# Mutating a nanobody against ClpS

The target was the ATP-dependent Clp protease adapter protein ClpS from Planctomycetia.

Target sequence: MSSPAITLPKTRPEEQTDTRTKRQPPYAVILHNDDLSTMEFVVTVLRKVFGYTVEKCVQMMLEAHNQNRCVVWTGTMELAELKADQIISCGPDPDRADQGAEPLRVSVEPAA

Starting nanobody, numbered sequentially along the chain: EVQLVESGGGLVQAGGSLRLSCVASGITLGNNLMAWYRQPPGNERDWVATIVYDLKLYADSVKGRFTVSRDNAKNTLYLQMNSLEPEDTATYYCWDTTNDIWGQGTLVTVSS

Modelled complex:
């Protein structure tokens, strides 16, 4: 009669810890819609803070208007916070200050 | 087949006015993001004005003196230049940013 077969277990001696890459998650600077500030002011702030072309700033401003938000920059958390502070430091739209304009509303959020 | 053609440049005395035209063929301007740039002699191209829908933006150096407009029935972009100064001397280019097409340019010379 046949002998039982012996199956030897295959041993895996260790589980390798992945330490080869250390990644900070990217952070996004989000410009939120502002129905009170002029479109010209929004473009001016984006050009000043980021140095983008006028055309890119216009596209971002329109996206924030149409989609209520626009990612205007991504990178490390520390730089994203600096960029957000730079936007706020531009202050309210002077052409709308008498109407209660506030500095453009921005947030810093994990991008993924 | 797809072209932007500028016209209306020339020699004008300081304080004078010119109207530049940019006629599109092979595309419809519609509500495309369109721009005027200028290249002073020996210098790089500088932004002058941008139009998208009804939003019009101007470089600080021309604000109050220049007006960008378009006539979609004629498929034409305009730049009305008033109170011209010698530093406005440049070759003026129109740009359809959506299709990334430039015109050939039209020379404006403002004499003192």
């Amino acid at each position: 009669m046949s002998s039982p077969a012996i199956t030897l277990p295959k041993t895996r001696p260790e589980e390798q810890t992945d330490t080869r890459t250390k990644r900070q998650p990217p952070y996004a600077v989000i410009l939120h819609n502002d129905d009170l500030s002029t479109m010209e002011f929004v473009v001016t702030v984006l050009r000043k803070v980021f140095g983008y072309t006028v055309e890119k700033c216009v596209q971002m401003m329109l996206e924030a208007h149409n989609q209520n938000r626009c990612v205007v920059w991504t990178g490390t958390m520390e730089l994203a916070e600096l960029k957000a502070d730079q936007i706020i430091s531009c202050g309210p739209d002077p052409d709308r200050a008498d109407q209660g304009a506030e500095p453009l509303r921005v947030s810093v959020e994990p991008a993924a | 087949e797809v072209q932007l053609v500028e016209s209306g440049g020339g020699l004008v005395q300081a304080g004078g006015s010119l109207r530049l035209s940019c006629v599109a063929s092979g595309i419809t301007l519609g509500n495309n993001l369109m721009a005027w740039y200028r290249q002073p002699p020996g210098n790089e191209r500088d932004w002058v004005a941008t139009i998208v829908y009804d939003l019009k933006l101007y470089a600080d150096s021309v604000k109050g003196r220049f007006t960008v407009s378009r006539d979609n029935a004629k498929n034409t972009l305009y730049l009305q230049m008033n109170s011209l100064e010698p530093e406005d001397t440049a070759t003026y280019y129109c740009w359809d940013t959506t299709n990334d097409i430039w015109g050939q340019g039209t020379l404006v010379t403002v004499s003192s």

All structures and binding effects here were computed rather than measured, and may be mistaken.

## Round 1: L29I and L33H

With L29I and L33H in CDR1, predicted binding was stronger. H33 kept leucine's contacts with target E55 and V58 and added a hydrogen bond to E55, a plausible source of the gain, although I29 came with it. Position 29 made no lasting contact either way. Binder T50 traded packing against target V54 for a hydrogen bond to E55. This variant became the parent sequence.

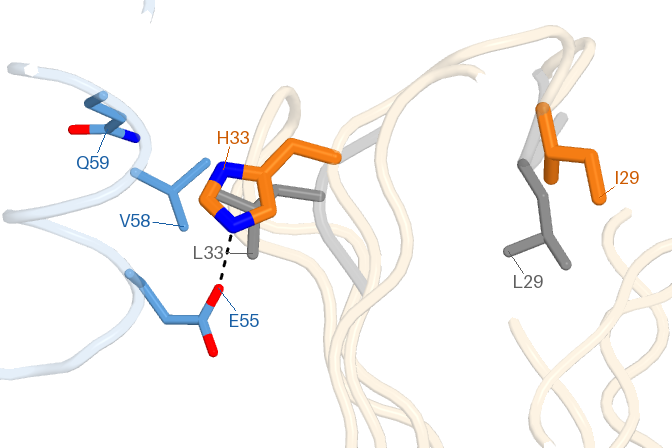
L33H and L29I with target E55, V58 and Q59, showing old side chains in gray, new ones in orange and target residues in blue. Here and below, any dashes link polar atoms that lie close in one sampled model; the text counts only contacts that most of the models share.

## Round 2: H33I and T97G

Combining H33I with T97G in CDR3 was predicted to be very harmful. Both original side chains had touched target E55, and neither replacement side chain could hydrogen-bond to it. No reliable complex emerged to show whether that mattered, and the parent sequence stayed.

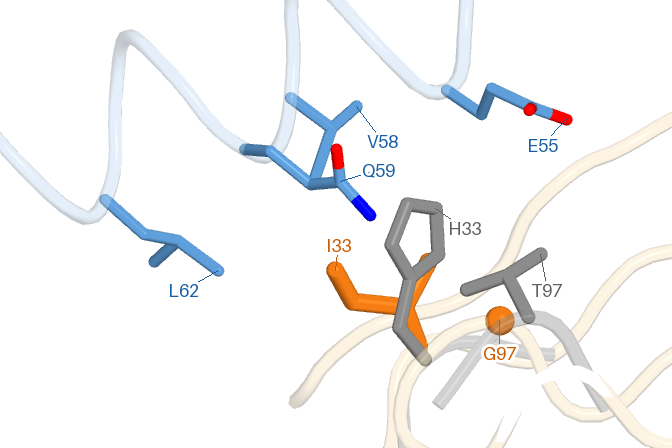
H33I and T97G with target E55, V58, Q59 and L62.

## Round 3: A35L and L57F

A35L in CDR1 and L57F in CDR2 made predicted binding much weaker. Binder A35 had grazed target E55, while L57 lay against target E40 and V43. Both mutations added bulk, so crowding was possible, but the variant could not be placed with confidence.

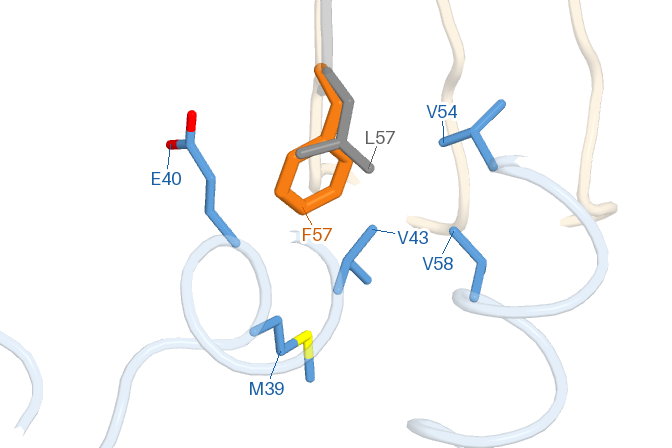
L57F overlaid on the parent pose, near target E40 and V43.

## Round 4: L55K and L57E

Predicted binding was also much weaker after L55K and L57E in CDR2. Binder L55 had covered target M39, and L57 had covered target E40 and V43. Charges probably suited this largely hydrophobic patch poorly, especially a glutamate beside E40, though there was no dependable pose to check.

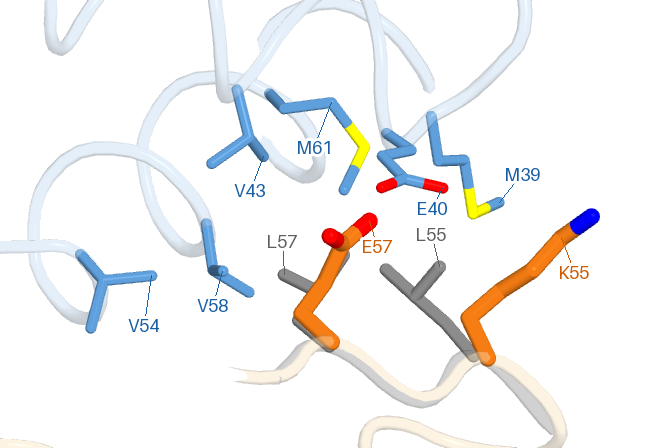
L55K and L57E overlaid on the parent pose, near target M39, E40 and V43.

## Round 5: H33I, A35S and L57M

Together, H33I, A35S and L57M were predicted to be helpful. I33 gave up the hydrogen bond to target E55 but spread along the helix, touching E55, V58, Q59 and L62. The small hydroxyl of S35 now bonded to E55, perhaps freeing position 33 to be hydrophobic.

M57 kept contact with target V43 but left E40. Binder T50 regained target V54, and binder Y53 reached target L62. All three mutations entered the parent sequence, their separate contributions unknown.

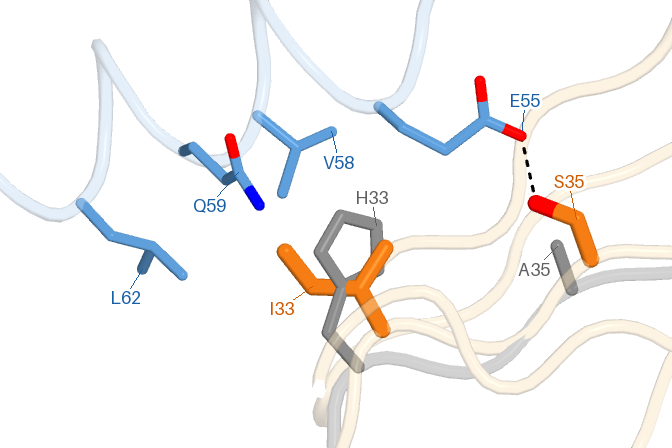
H33I and A35S with target E55, V58, Q59 and L62.

## Round 6: S35R, T50V and M57E

S35R, T50V and M57E left predicted binding far weaker, with no trustworthy pose. They removed the binder's S35 and T50 hydroxyls, both bonded to target E55, and put a charge where methionine had met target V43. Any of these could have been responsible.

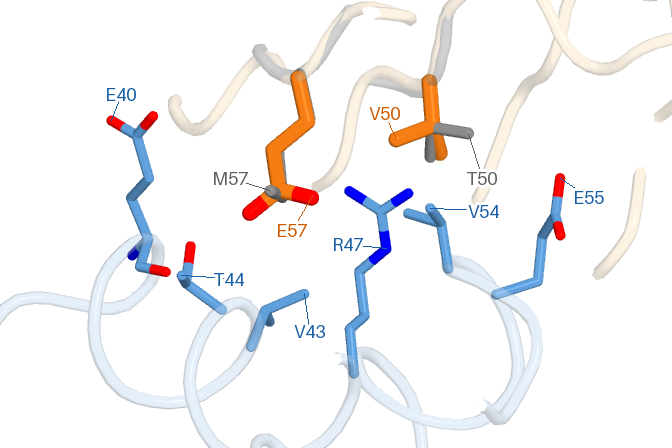
M57E and T50V overlaid on the parent pose, near target V43, V54 and E55.

## Round 7: S35R, M57N and W95Y

The set S35R, M57N and W95Y was predicted to be very harmful. Binder S35 and W95 had contacted target E55, and M57 had rested on target V43. The new contacts were uncertain, but arginine may have been too long and asparagine too polar.

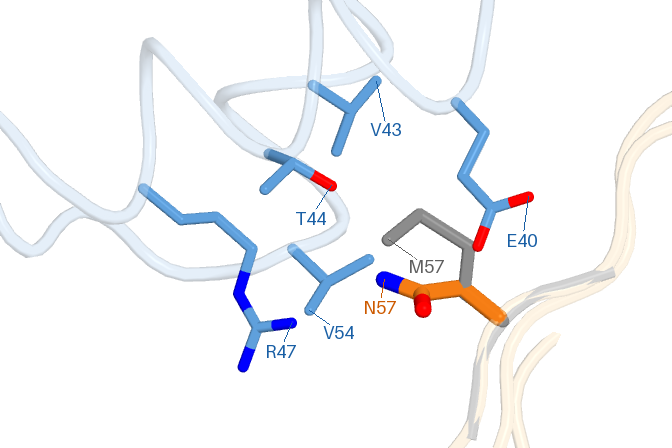
M57N overlaid on the parent pose, near target E40 and V43.

## Round 8: T28I and T97G

T28I in CDR1 and T97G gave much weaker predicted binding. Position 28 stayed off the interface, while glycine lost most of threonine's contact with target E55. Binder T50 also lost its hydrogen bond to E55, although M57 picked up target E40. Reduced support around E55 was one possible cause.

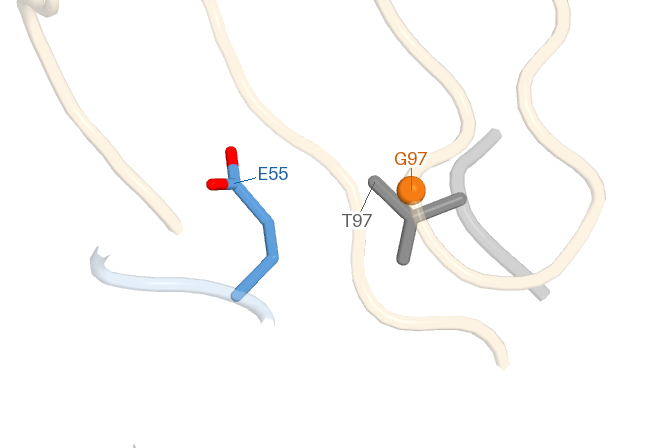
T97G beside target E55.

## Round 9: D54E, W95L and T97G

With D54E in CDR2 and W95L and T97G in CDR3, predicted binding was stronger. Binder position 54 had no stable contact before or after, and L95 packed against target E55 as tryptophan had. The changes at G97, T50 and M57 matched round 8, so the contacts did not explain the opposite outcome. Glycine's effect may have depended on its neighbors. All three mutations joined the parent sequence.

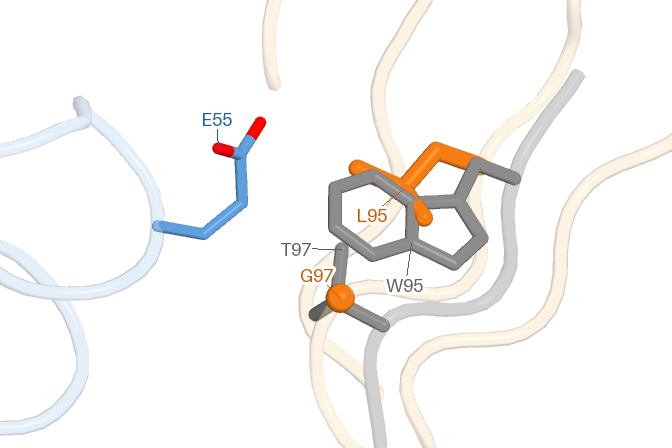
W95L and T97G beside target E55.

## Round 10: S35R and E54D

S35R plus the reversion E54D was predicted to be very harmful, and no credible complex formed. Binder E54 had no regular target partner, so suspicion fell on replacing S35, which bonded to target E55. Arginine offered a complementary charge but probably lacked room.

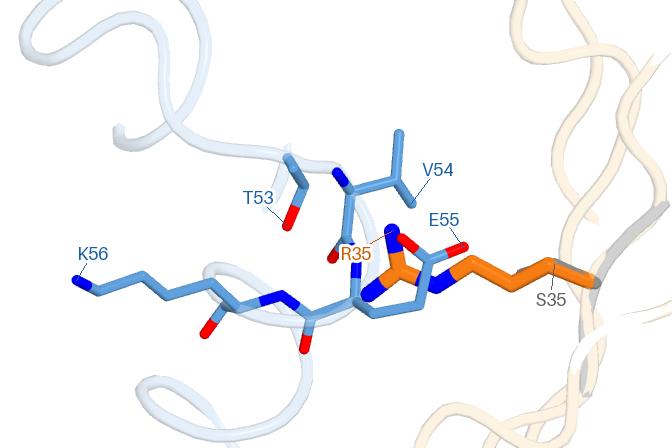
S35R overlaid on the parent pose, near target V54 and E55.

## Round 11: S35K, V52I and Y53L

After S35K, V52I and Y53L, predicted binding was far weaker and the pose uncertain. Lysine may have fitted serine's site by target E55 as poorly as arginine. However, the CDR2 mutations could also have disturbed binder V52's contact with target V58 and Y53's with target L62.

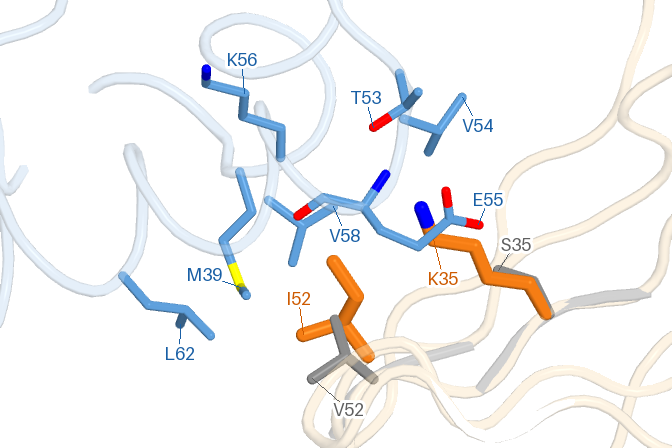
V52I and S35K overlaid on the parent pose, near target E55, V58 and L62.

## Round 12: S35H, Y53I and E54Y

S35H, Y53I and E54Y were predicted to be very harmful as a group. They replaced the serine bonded to target E55, the ring against target L62 and a glutamate off the interface. Without a reliable structure, crowding at position 35 remained a guess.

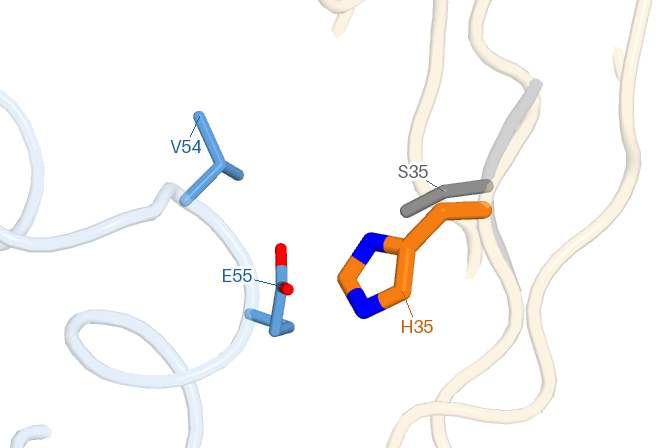
S35H with target V54 and E55.

## Round 13: I33L and G97Y

I33L and G97Y made predicted binding much weaker. L33 retained target E55, V58 and Q59, and Y97 gained packing against E55 and Q59. In CDR2, however, T50 lost target V54, Y53 lost target L62, and V52 moved from target V58 to L62. The added ring may have shifted the binder at that loop's expense.

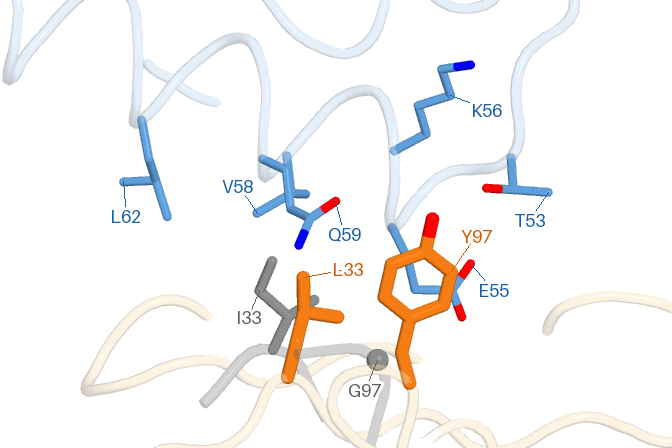
I33L and G97Y with target E55, V58, Q59 and L62.

## Round 14: S35P and E54Q

The pair S35P and E54Q was predicted to be very harmful. Proline touched target E55 but could not donate serine's hydrogen bond, and binder position 54 remained uninvolved. Binder V52, Y53 and L55 lost target V58, L62 and E40, respectively. A new salt bridge from binder K63 to target E40 apparently did not compensate.

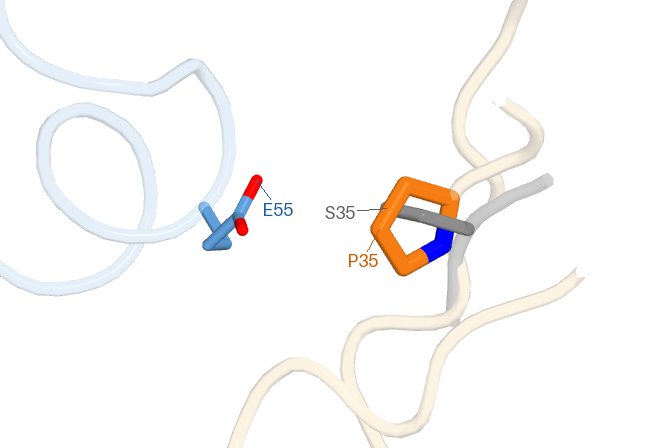
S35P beside target E55.

## Round 15: I33V, T50S and Y53H

Shrinking side chains through I33V, T50S and Y53H gave far weaker predicted binding. V33 no longer reached target Q59, S50 only brushed target V54 and E55, and H53 let go of target L62. Binder L55 also lost target E40. The accumulated loss of packing was the likely cost.

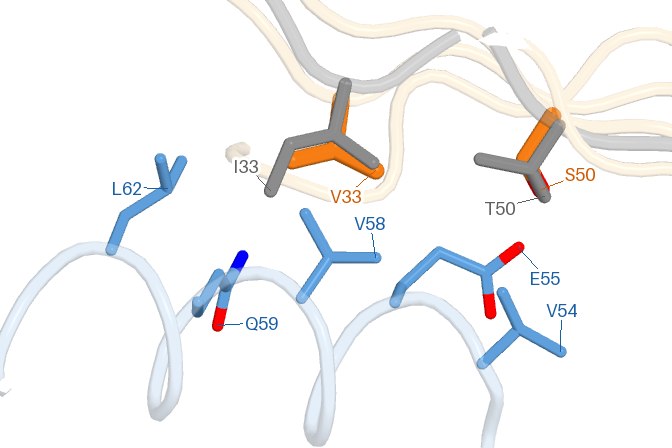
I33V and T50S with target V54, E55, V58 and Q59.

## Round 16: M57L, L95W and T98R

With M57L, L95W and T98R, predicted binding was much weaker and no pose was convincing. M57 had touched target E40 and V43, L95 had touched target E55, and binder T98 had no consistent partner. L57 and W95 had both served in earlier parents, suggesting that either their new context or the arginine was responsible.

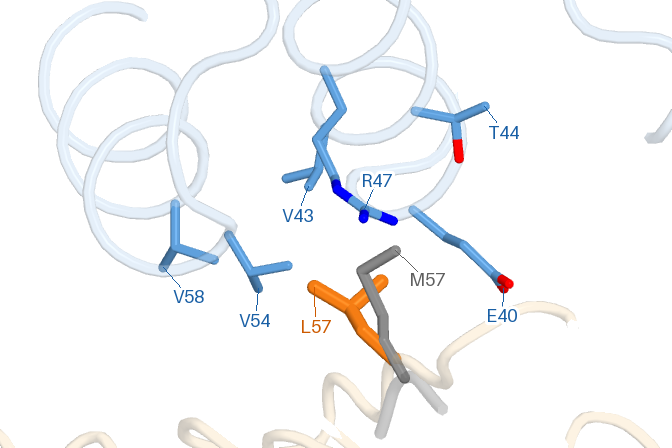
M57L with target E40, V43 and V54.

## Round 17: I33V, T50H and G97A

I33V, T50H and G97A were predicted to be very harmful. Valine shortened a side chain that had spanned target E55, V58 and Q59, while alanine added a methyl near E55. Histidine may have been too large for threonine's place against target V54, but the binder's placement was unresolved.

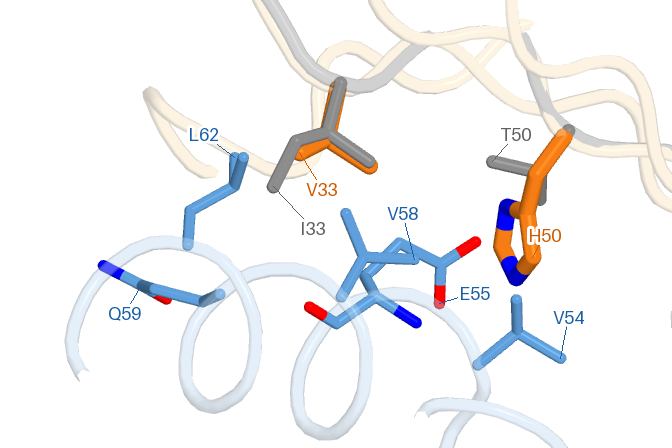
I33V and T50H overlaid on the parent pose, near target V54, E55 and V58.

## Round 18: T50S and L95Y

For T50S with L95Y, predicted binding was weaker, though less drastically. Y95 still lay against target E55, and binder M57 gained target V58. As in round 15, S50 scarcely reached target V54, suggesting that threonine's methyl group supplied useful packing.

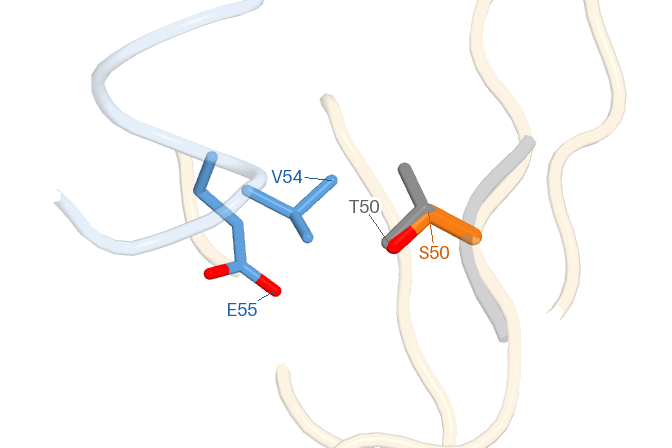
T50S with target V54 and E55.

## Round 19: S35W, T50G and M57D

S35W, T50G and M57D produced much weaker predicted binding in a different pose. The original residues had faced target E55, V54, E40 and V43. Now W35 sat against target M39 and E40, and G50 skimmed M39. D57 touched target T38 and M39, hydrogen-bonded to the M39 backbone and formed a salt bridge with target R96. Presumably the original arrangement no longer fitted.

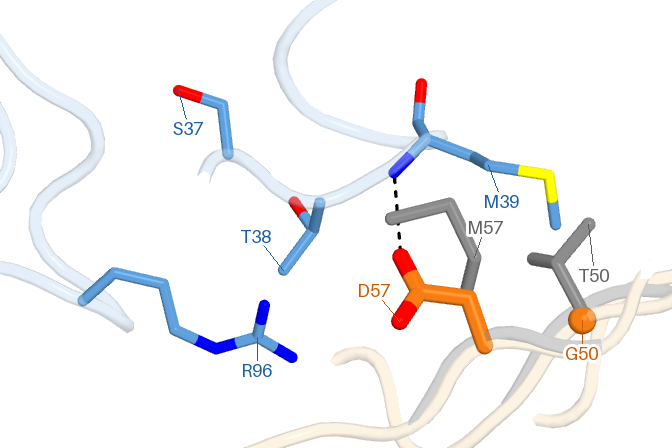
M57D and T50G with target T38, M39 and R96, the parent overlaid on the variant's pose.

## The final design

The round 9 sequence was the best overall, with a confidently modelled interface and much stronger predicted binding than the start. It carried L29I, L33I, A35S, D54E, L57M, W95L and T97G.

Final sequence: EVQLVESGGGLVQAGGSLRLSCVASGITIGNNIMSWYRQPPGNERDWVATIVYELKMYADSVKGRFTVSRDNAKNTLYLQMNSLEPEDTATYYCLDGTNDIWGQGTLVTVSS

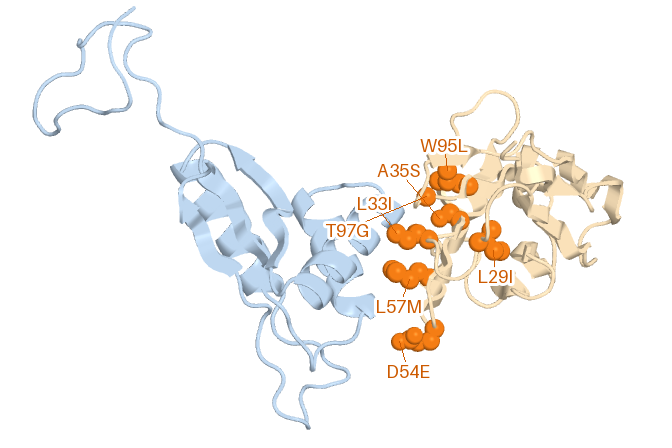
The final complex, with the target pale blue, the binder pale orange and side chains differing from the start as orange spheres.

## What ClpS wanted from a binder

The predictions favored surrounding target E55 with neutral hydrogen-bond donors, binder S35 and framework Y37, and hydrophobic packing from I33 and L95. Position 35 did best small. Every variant with something larger than serine there fared much worse, even with a positive charge, although all carried other mutations.

Across the rest of the helical surface, the predictions favored nonpolar contacts. Binder W47 met target R47 and V54, T50 met V54, I33 and V52 met V58, and Y53 met L62. Binder L55 and M57 covered target M39, E40 and V43.

They argued against charges at binder positions 55 and 57, against replacing T50, and against gaining isolated contacts while losing CDR2 packing. G97 was favored only alongside binder E54 and L95, so those residues were best treated as a set.